# Editing a nanobody against a CATRA-associated small protein

The target is the CATRA-Associated Small Protein domain-containing protein from Allocatelliglobosispora scoriae.

Target sequence: MSMFDLVASTRSTLLDLQDWQLTPEQWTRVDSLLTDLDAALSRSDTQALRSTRILLELCGPVRITRIGTEPTIAAPEHILERTNHLVHSLSLPLPPEQPARQEDNGDAGR

Starting nanobody, numbered sequentially: EVQLLESGGGLVQPGGSLRLSCAASGRSISEYSMAWFRQAPGKERELVSEIFRSGRTYYADSVKGRFTISRDNSKNTLYLQMNSLKPEDTAVYYCNALLIARGGSAEYWGQGTLVTVSS

Backbone model:
């Protein structure tokens, strides 16, 4: 996987968090992984970035239902803010006039 | 959708100042995390500064103390005040609006404005 592909995939996963429904404990785990992503970006550590992206993807909703009694919630506001910052920090060599095509779906709610 | 238009770029001597503007149309910039990026020739695009919906700000270490991001919601405009400019600040500067919120995400870019810092 190229560095460009890794950055794009990581951005895509971060954008997906808006749709996740997780327990508060799971959100705490996600928050820790966001800290690890930020650290990996700060030191340009490609291996850490790759590893942390995989772990973050594994925290997302799984197709296999788990036995659990805790209620799930949407992403807390502070996690959304951290996600915005990380998406900004993961710059892409994109043309300035066009957003990524997949991000156009984010116009819901206007 | 949002359209972003940057202005205020130009040629300036080292030590000088410029103020970049990013006029937005379509939706209020108060709904977005707004940011300035820059790309120098032959380099990757880098984040310069951002202002979150909460009003918190971020600055890259290379510009901290010299650049100030702000917004004026009544004019729907984002600003970047650049002081103590250095040749290393030479780049095309881009405005960005990013929303990640329940129910959707969106990202918009301006066309860019060129800043050249040279004797």
């Amino acid at each position: 996987m190229s560095m460009f592909d890794l950055v794009a995939s990581t951005r895509s996963t971060l954008l997906d968090l808006q749709d996740w429904q997780l327990t508060p404990e799971q959100w705490t785990r996600v928050d820790s992984l966001l800290t690890d992503l930020d650290a990996a970006l700060s030191r340009s550590d490609t291996q850490a970035l790759r590893s942390t992206r995989i772990l973050l993807e594994l925290c997302g909703p799984v197709r296999i239902t788990r036995i659990g009694t805790e209620p799930t919630i949407a992403a807390p506001e502070h996690i959304l803010e951290r996600t915005n910052h990380l998406v900004h920090s993961l710059s892409l060599p994109l043309p300035p006039e066009q957003p990524a095509r997949q991000e156009d779906n984010g116009d819901a709610g206007r | 959708e949002v359209q972003l238009l940057e202005s205020g770029g130009g040629l300036v001597q080292p030590g000088g100042s410029l103020r970049l503007s990013c006029a937005a149309s379509g939706r209020s910039i108060s709904e977005y995390s707004m940011a300035w990026f820059r790309q120098a020739p032959g380099k990757e695009r880098e984040l310069v500064s951002e202002i979150f919906r909460s009003g918190r700000t971020y600055y890259a270490d290379s510009v901290k103390g010299r650049f100030t991001i702000s917004r004026d919601n009544s004019k729907n405009t984002l600003y970047l005040q650049m002081n103590s400019l250095k040749p290393e600040d030479t780049a095309v500067y881009y405005c960005n609006a990013l929303l990640i919120a329940r129910g959707g995400s969106a990202e918009y870019w301006g066309q860019g404005t060129l800043v050249t810092v040279s004797s």

All structures and binding effects here are computed, not measured.

## Round 1: F52L, Y58F, G104E

In CDR2, F52 rests against target E81 and H85, and Y58 against H85. G104 in CDR3 grazes target Q18. Is this variant predicted to bind more tightly or loosely than the start?

Result: More tightly, so it becomes the running best. L52 keeps E81, F58 keeps H85, and E104 still grazes Q18. The pose shifts, adding backbone hydrogen bonds from binder I100 to target N84 and binder G103 to Q18, while binder R56 loses its salt bridge to E81. No single edit can be credited.

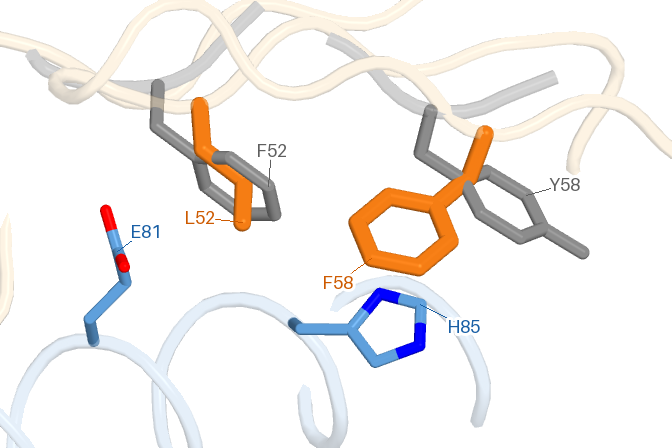
F52L and Y58F beside target E81 and H85, with old side chains gray, new ones orange and target residues blue. In every panel, a dashed line is a polar contact in that particular model; only those that persist from model to model count as bonds in the text.

## Round 2: A35Q

A35 in CDR1 sits against target H88. Is A35Q a predicted downgrade from the running best?

Result: Yes, a large one. No reliable complex emerges, probably because glutamine is too long for the space beside this histidine.

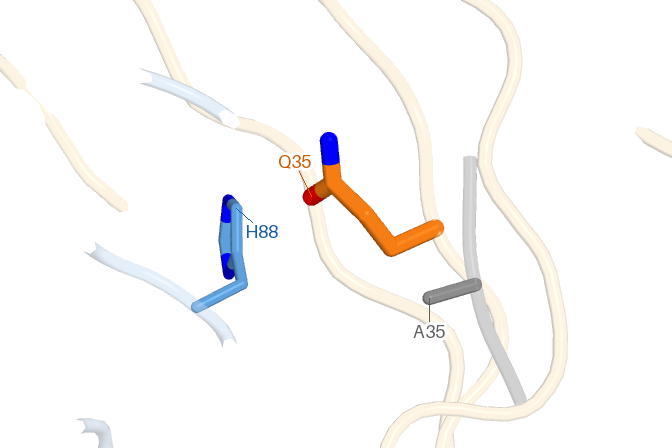
A35Q beside target H88.

## Round 3: E104Y

Binder E104 only brushes target Q18. Which way does predicted binding move with tyrosine here?

Result: Essentially nowhere, so E104 stays. In a shifted pose, Y104 meets G106 in the target's tail, and it and binder S105 form backbone hydrogen bonds to Q18. The added contacts bring no clear benefit.

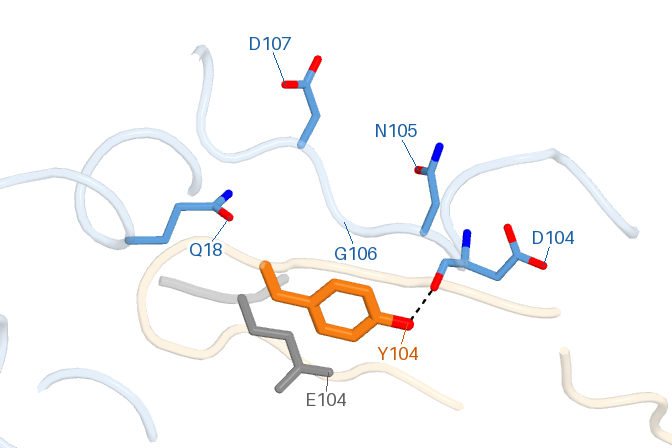
E104Y with target Q18 and residues D104 to D107.

## Round 4: A35T, L52N, R53N

Binder A35 touches target H88, L52 touches E81, and R53 in CDR2 forms a salt bridge with E77. Do these edits raise, lower or preserve predicted binding?

Result: They lower it sharply, leaving no dependable pose. Crowding at H88, lost hydrophobic contact and the missing charge could each contribute.

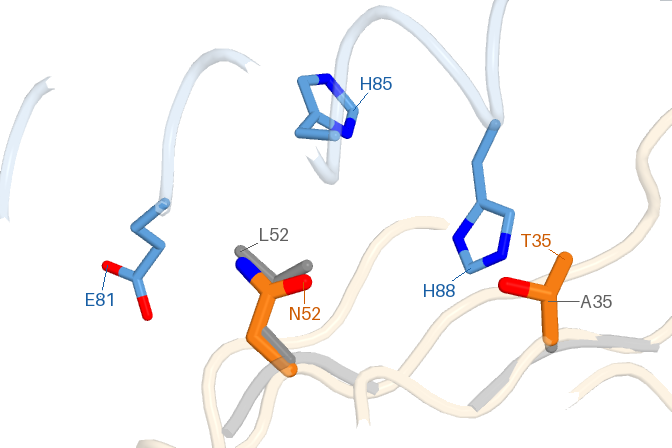
L52N and A35T, overlaid on the earlier pose, with target E81, H85 and H88.

## Round 5: A35T, I100L

Binder A35 adjoins target H88. I100 in CDR3 nestles among target L15, T83, N84 and V87. Is the modelled binding tighter or looser?

Result: Far looser, with no trustworthy placement. Every change to A35 so far accompanies this outcome, suggesting a need for a small residue, though I100L may also matter.

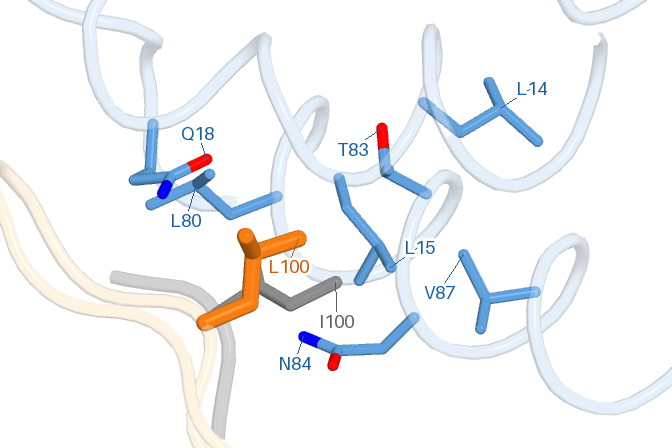
I100L among target L14, L15, Q18, L80, T83, N84 and V87.

## Round 6: A101G

A101 in CDR3 lightly touches target Q18 and L80. Should A101G count as a predicted downgrade?

Result: No, an upgrade, and it is carried forward. Glycine makes equally little contact, but binder R102 now lies against L80, S105 gains a backbone hydrogen bond to Q18, and R56 regains target E81. Removing the methyl group may let the loop settle closer.

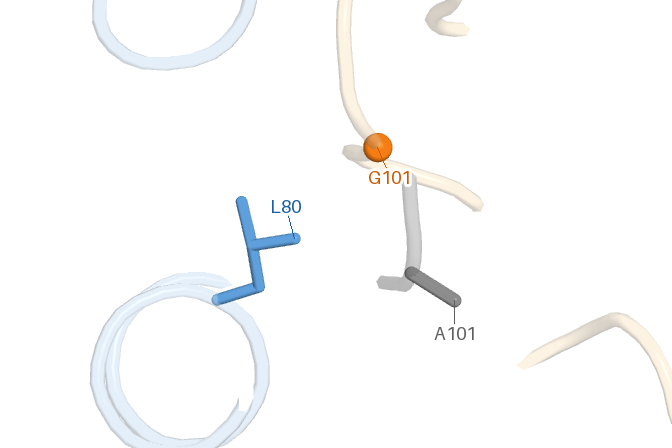
A101G near target L80.

## Round 7: R56V, L99P

R56 in CDR2 pairs with target E81, while L99 in CDR3 skims target N84. In which direction does expected binding change?

Result: Steeply downward, and the complex cannot be placed reliably. Valine cannot form the salt bridge and proline may distort CDR3, but their effects are not separated.

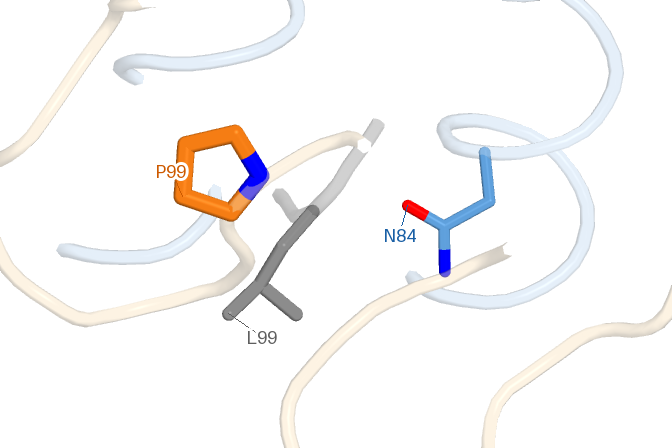
L99P near target N84.

## Round 8: Y32F, S33A

In CDR1, Y32 has no lasting target contact and S33 touches target N84. Does removing both hydroxyls raise, lower or preserve predicted binding?

Result: It raises it, giving a new running best. A33 still touches N84, F32 stays off the target, and binder R56 loses its salt bridge again. These contacts do not explain the gain.

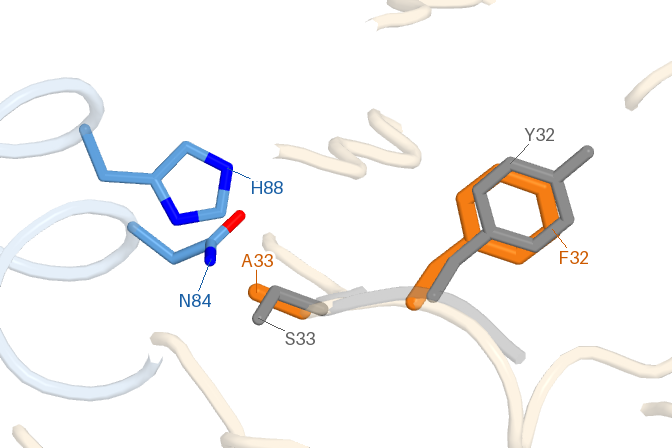
S33A and Y32F with target N84 and H88.

## Round 9: F58Y, G101R, G103R

Binder F58 leans on target H85, G101 grazes Q18 and L80, and G103 hydrogen-bonds to Q18 backbone to backbone. Is the variant a tighter or looser binder in the prediction?

Result: Much looser. Y58 keeps H85, but the arginines only brush the target and the bond at 103 disappears. Binder R102 loses target E77 and L80, and L52 loses a contact with H85. Bulky replacements for the glycines may unseat the loop.

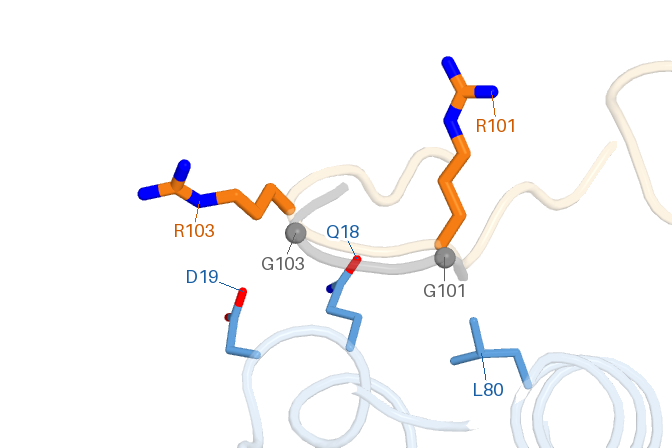
G103R and G101R with target Q18, D19 and L80.

## Round 10: E107D

E107 in CDR3 forms a salt bridge with target R11. Is the shorter acid a predicted step down?

Result: No, a lateral move, and E107 is retained. Aspartate makes the same bridge, so either length appears to serve.

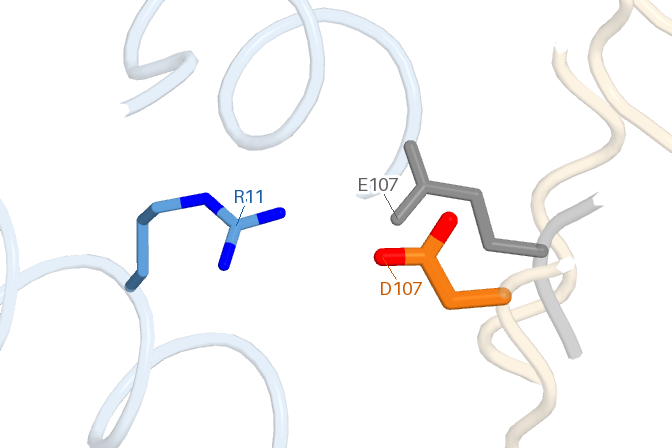
E107D beside target R11.

## Round 11: I100S, E104M

Binder I100 covers target L15, T83, N84 and V87, and E104 now has a backbone hydrogen bond to Q18. Which way does computed binding go?

Result: Far downward. The pose shifts, S100 offers just a hydrogen bond to N84, and M104 bonds through backbone to target D19. Binder R102 leaves target A74 and A75. Stripping the hydrophobic side chain from 100 is the likelier cause, though it is not isolated.

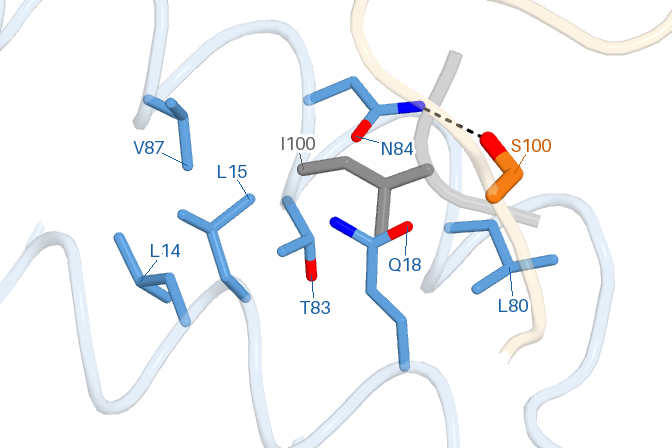
I100S among target L14, L15, Q18, L80, T83, N84 and V87.

## Round 12: Y108W

Y108 in CDR3 makes no consistent target contact. Does tryptophan raise, lower or preserve expected binding?

Result: It lowers it. W108 also stays clear of the target, yet binder S105 loses its hydrogen bonds to Q18 and R102 leaves A74. The larger ring may disturb the loop indirectly.

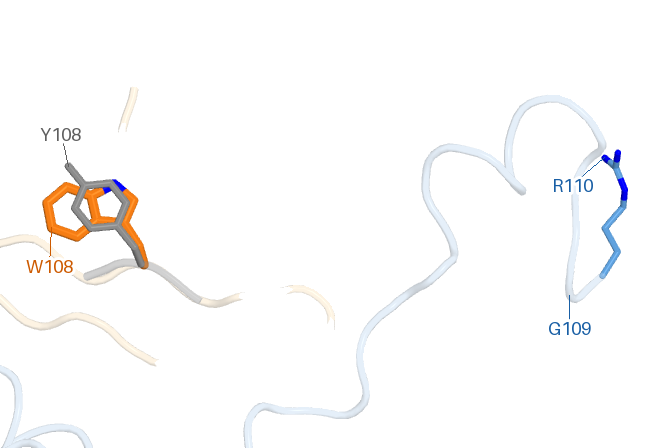
Y108W with target G109 and R110.

## Round 13: G101F, E107W, Y108E

Binder G101 skims target Q18 and L80, E107 pairs with R11, and Y108 has no regular partner. Is predicted binding tighter or looser?

Result: Far looser. In a shifted pose, F101 reaches L80, W107 lies against target R11 and V87, and E108 remains unpaired. The salt bridge is gone, as are the hydrogen bonds from binder G103 and S105 to Q18. The new packing apparently cannot make up for them.

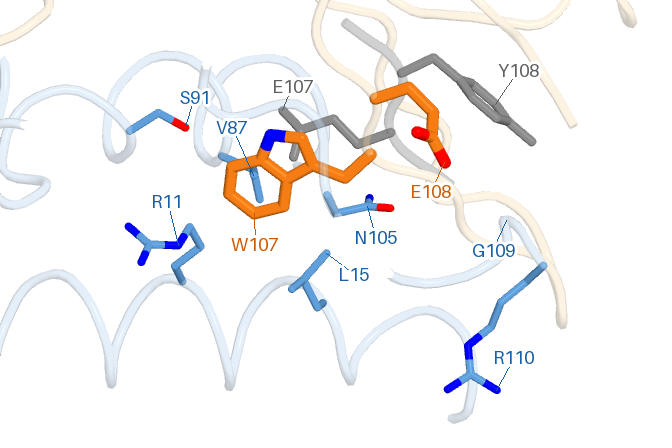
E107W and Y108E with target R11, L15, V87, S91 and nearby tail residues.

## Round 14: R53E, N96V, E104Q

Binder R53 pairs with target E77, N96 in CDR3 hydrogen-bonds to H88, and E104 bonds through backbone to Q18. Do these edits amount to a predicted downgrade?

Result: Yes, a severe one, with no credible pose. E53 would face a like charge and valine cannot replace asparagine's hydrogen bond; either could be responsible.

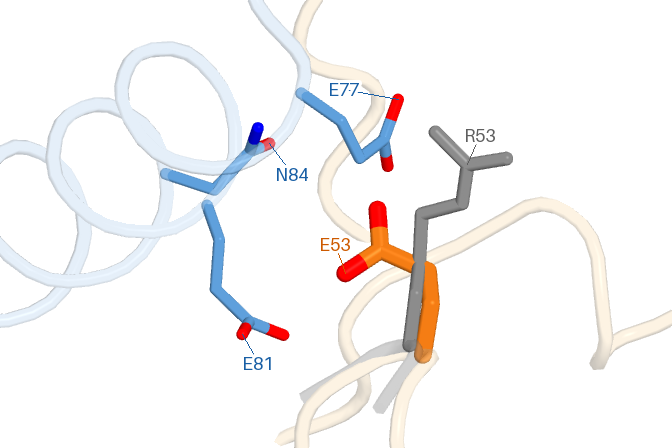
R53E, overlaid on the earlier pose, with target E77, E81 and N84.

## Round 15: G101R

Binder G101 makes only glancing contact with target Q18 and L80. In which direction does arginine alone move modelled binding?

Result: Sharply downward. R101 adds no firm contact, the pose shifts, and binder R102 loses target E77 and L80 while L52 loses H85. This edit suffices to reproduce those losses from round 9, suggesting that the loop seats best without a side chain here.

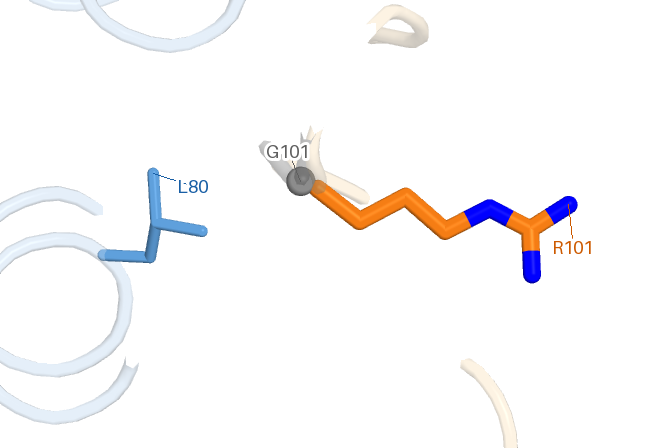
G101R near target L80.

## Round 16: L98I, G103P

L98 in CDR3 spans target N84, V87 and H88, and G103 shares a backbone hydrogen bond with Q18. Is predicted binding raised, lowered or preserved?

Result: Greatly lowered. I98 loses N84, P103 leaves the target, and binder R102 loses target A74, A75 and E77. Proline lacks a backbone NH and may reshape the loop, but isoleucine's different branching could contribute.

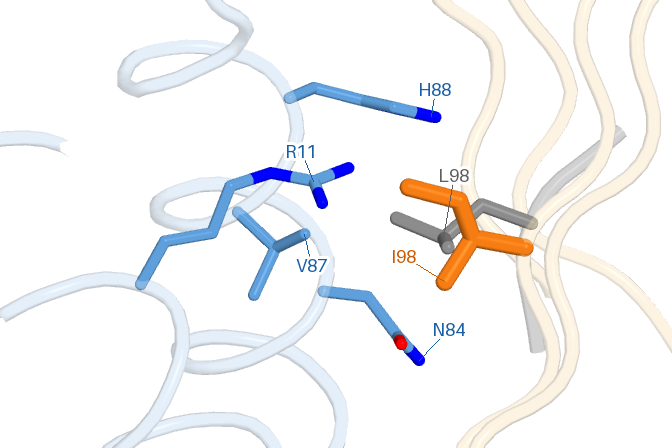
L98I with target R11, N84, V87 and H88.

## Round 17: R53N

Binder R53 forms a salt bridge with target E77. Is the asparagine variant expected to bind more tightly or loosely?

Result: More loosely. Short, neutral N53 finds no lasting partner, suggesting that the charge pair helps. The drop is milder than in round 4, so the other edits there probably contributed.

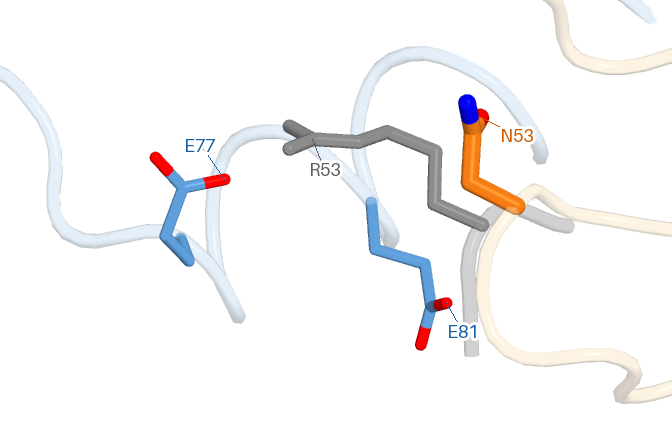
R53N with target E77 and E81.

## Round 18: I100Y

Binder I100 fits among target L15, T83, N84 and V87, with a backbone hydrogen bond to N84. Is tyrosine a predicted downgrade?

Result: Yes, a large one. The pose shifts, Y100 retains only its packing against N84, and binder R102 loses target A74, A75 and L80. The ring probably fits poorly between the target's helices.

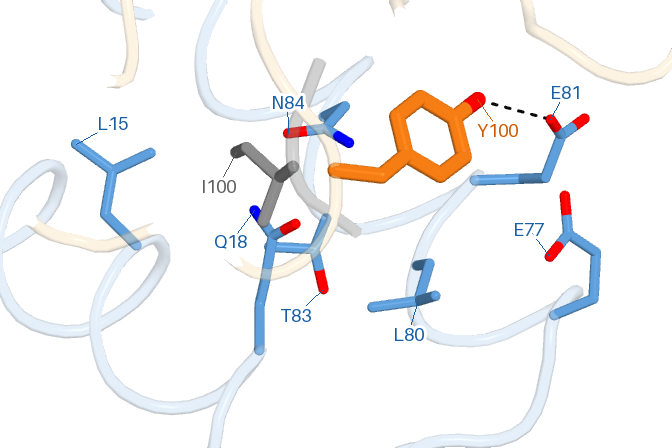
I100Y with target L15, Q18, E77, L80, E81, T83 and N84.

## The final design

The best design overall comes from round 8. It carries Y32F, S33A, F52L, Y58F, A101G and G104E, and is predicted to bind far better than the start.

Final sequence: EVQLLESGGGLVQPGGSLRLSCAASGRSISEFAMAWFRQAPGKERELVSEILRSGRTFYADSVKGRFTISRDNSKNTLYLQMNSLKPEDTAVYYCNALLIGRGESAEYWGQGTLVTVSS

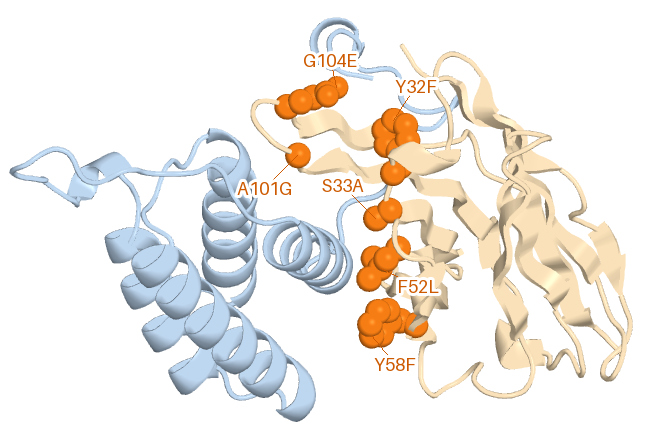
The final complex, with the target pale blue, the binder pale orange and changed side chains as orange spheres.

## What this target wants

The predictions favor a close fit along the target helix bearing N84, H85, V87 and H88. Around H88, that means a small binder A35, hydrogen bonds from E50 and N96, and hydrophobic F37, L47 and L98, although only A35 was varied alone. Binder L52 and F58 cover target H85.

In CDR3, they favor isoleucine at 100 for the patch around target L15 and V87, and glycine at 101. Binder residues 103 to 105 hold target Q18 largely through backbone bonds, and 104 accepts glutamate or tyrosine. Charges should be complementary: binder R53 and R102 toward target E77, and either acid at 107 toward target R11.

The predictions argue against enlarging binder positions 35, 101 or 108, replacing I100, or removing the charge at 53. Prolines in CDR3 are also suspect, though they appear only alongside other edits.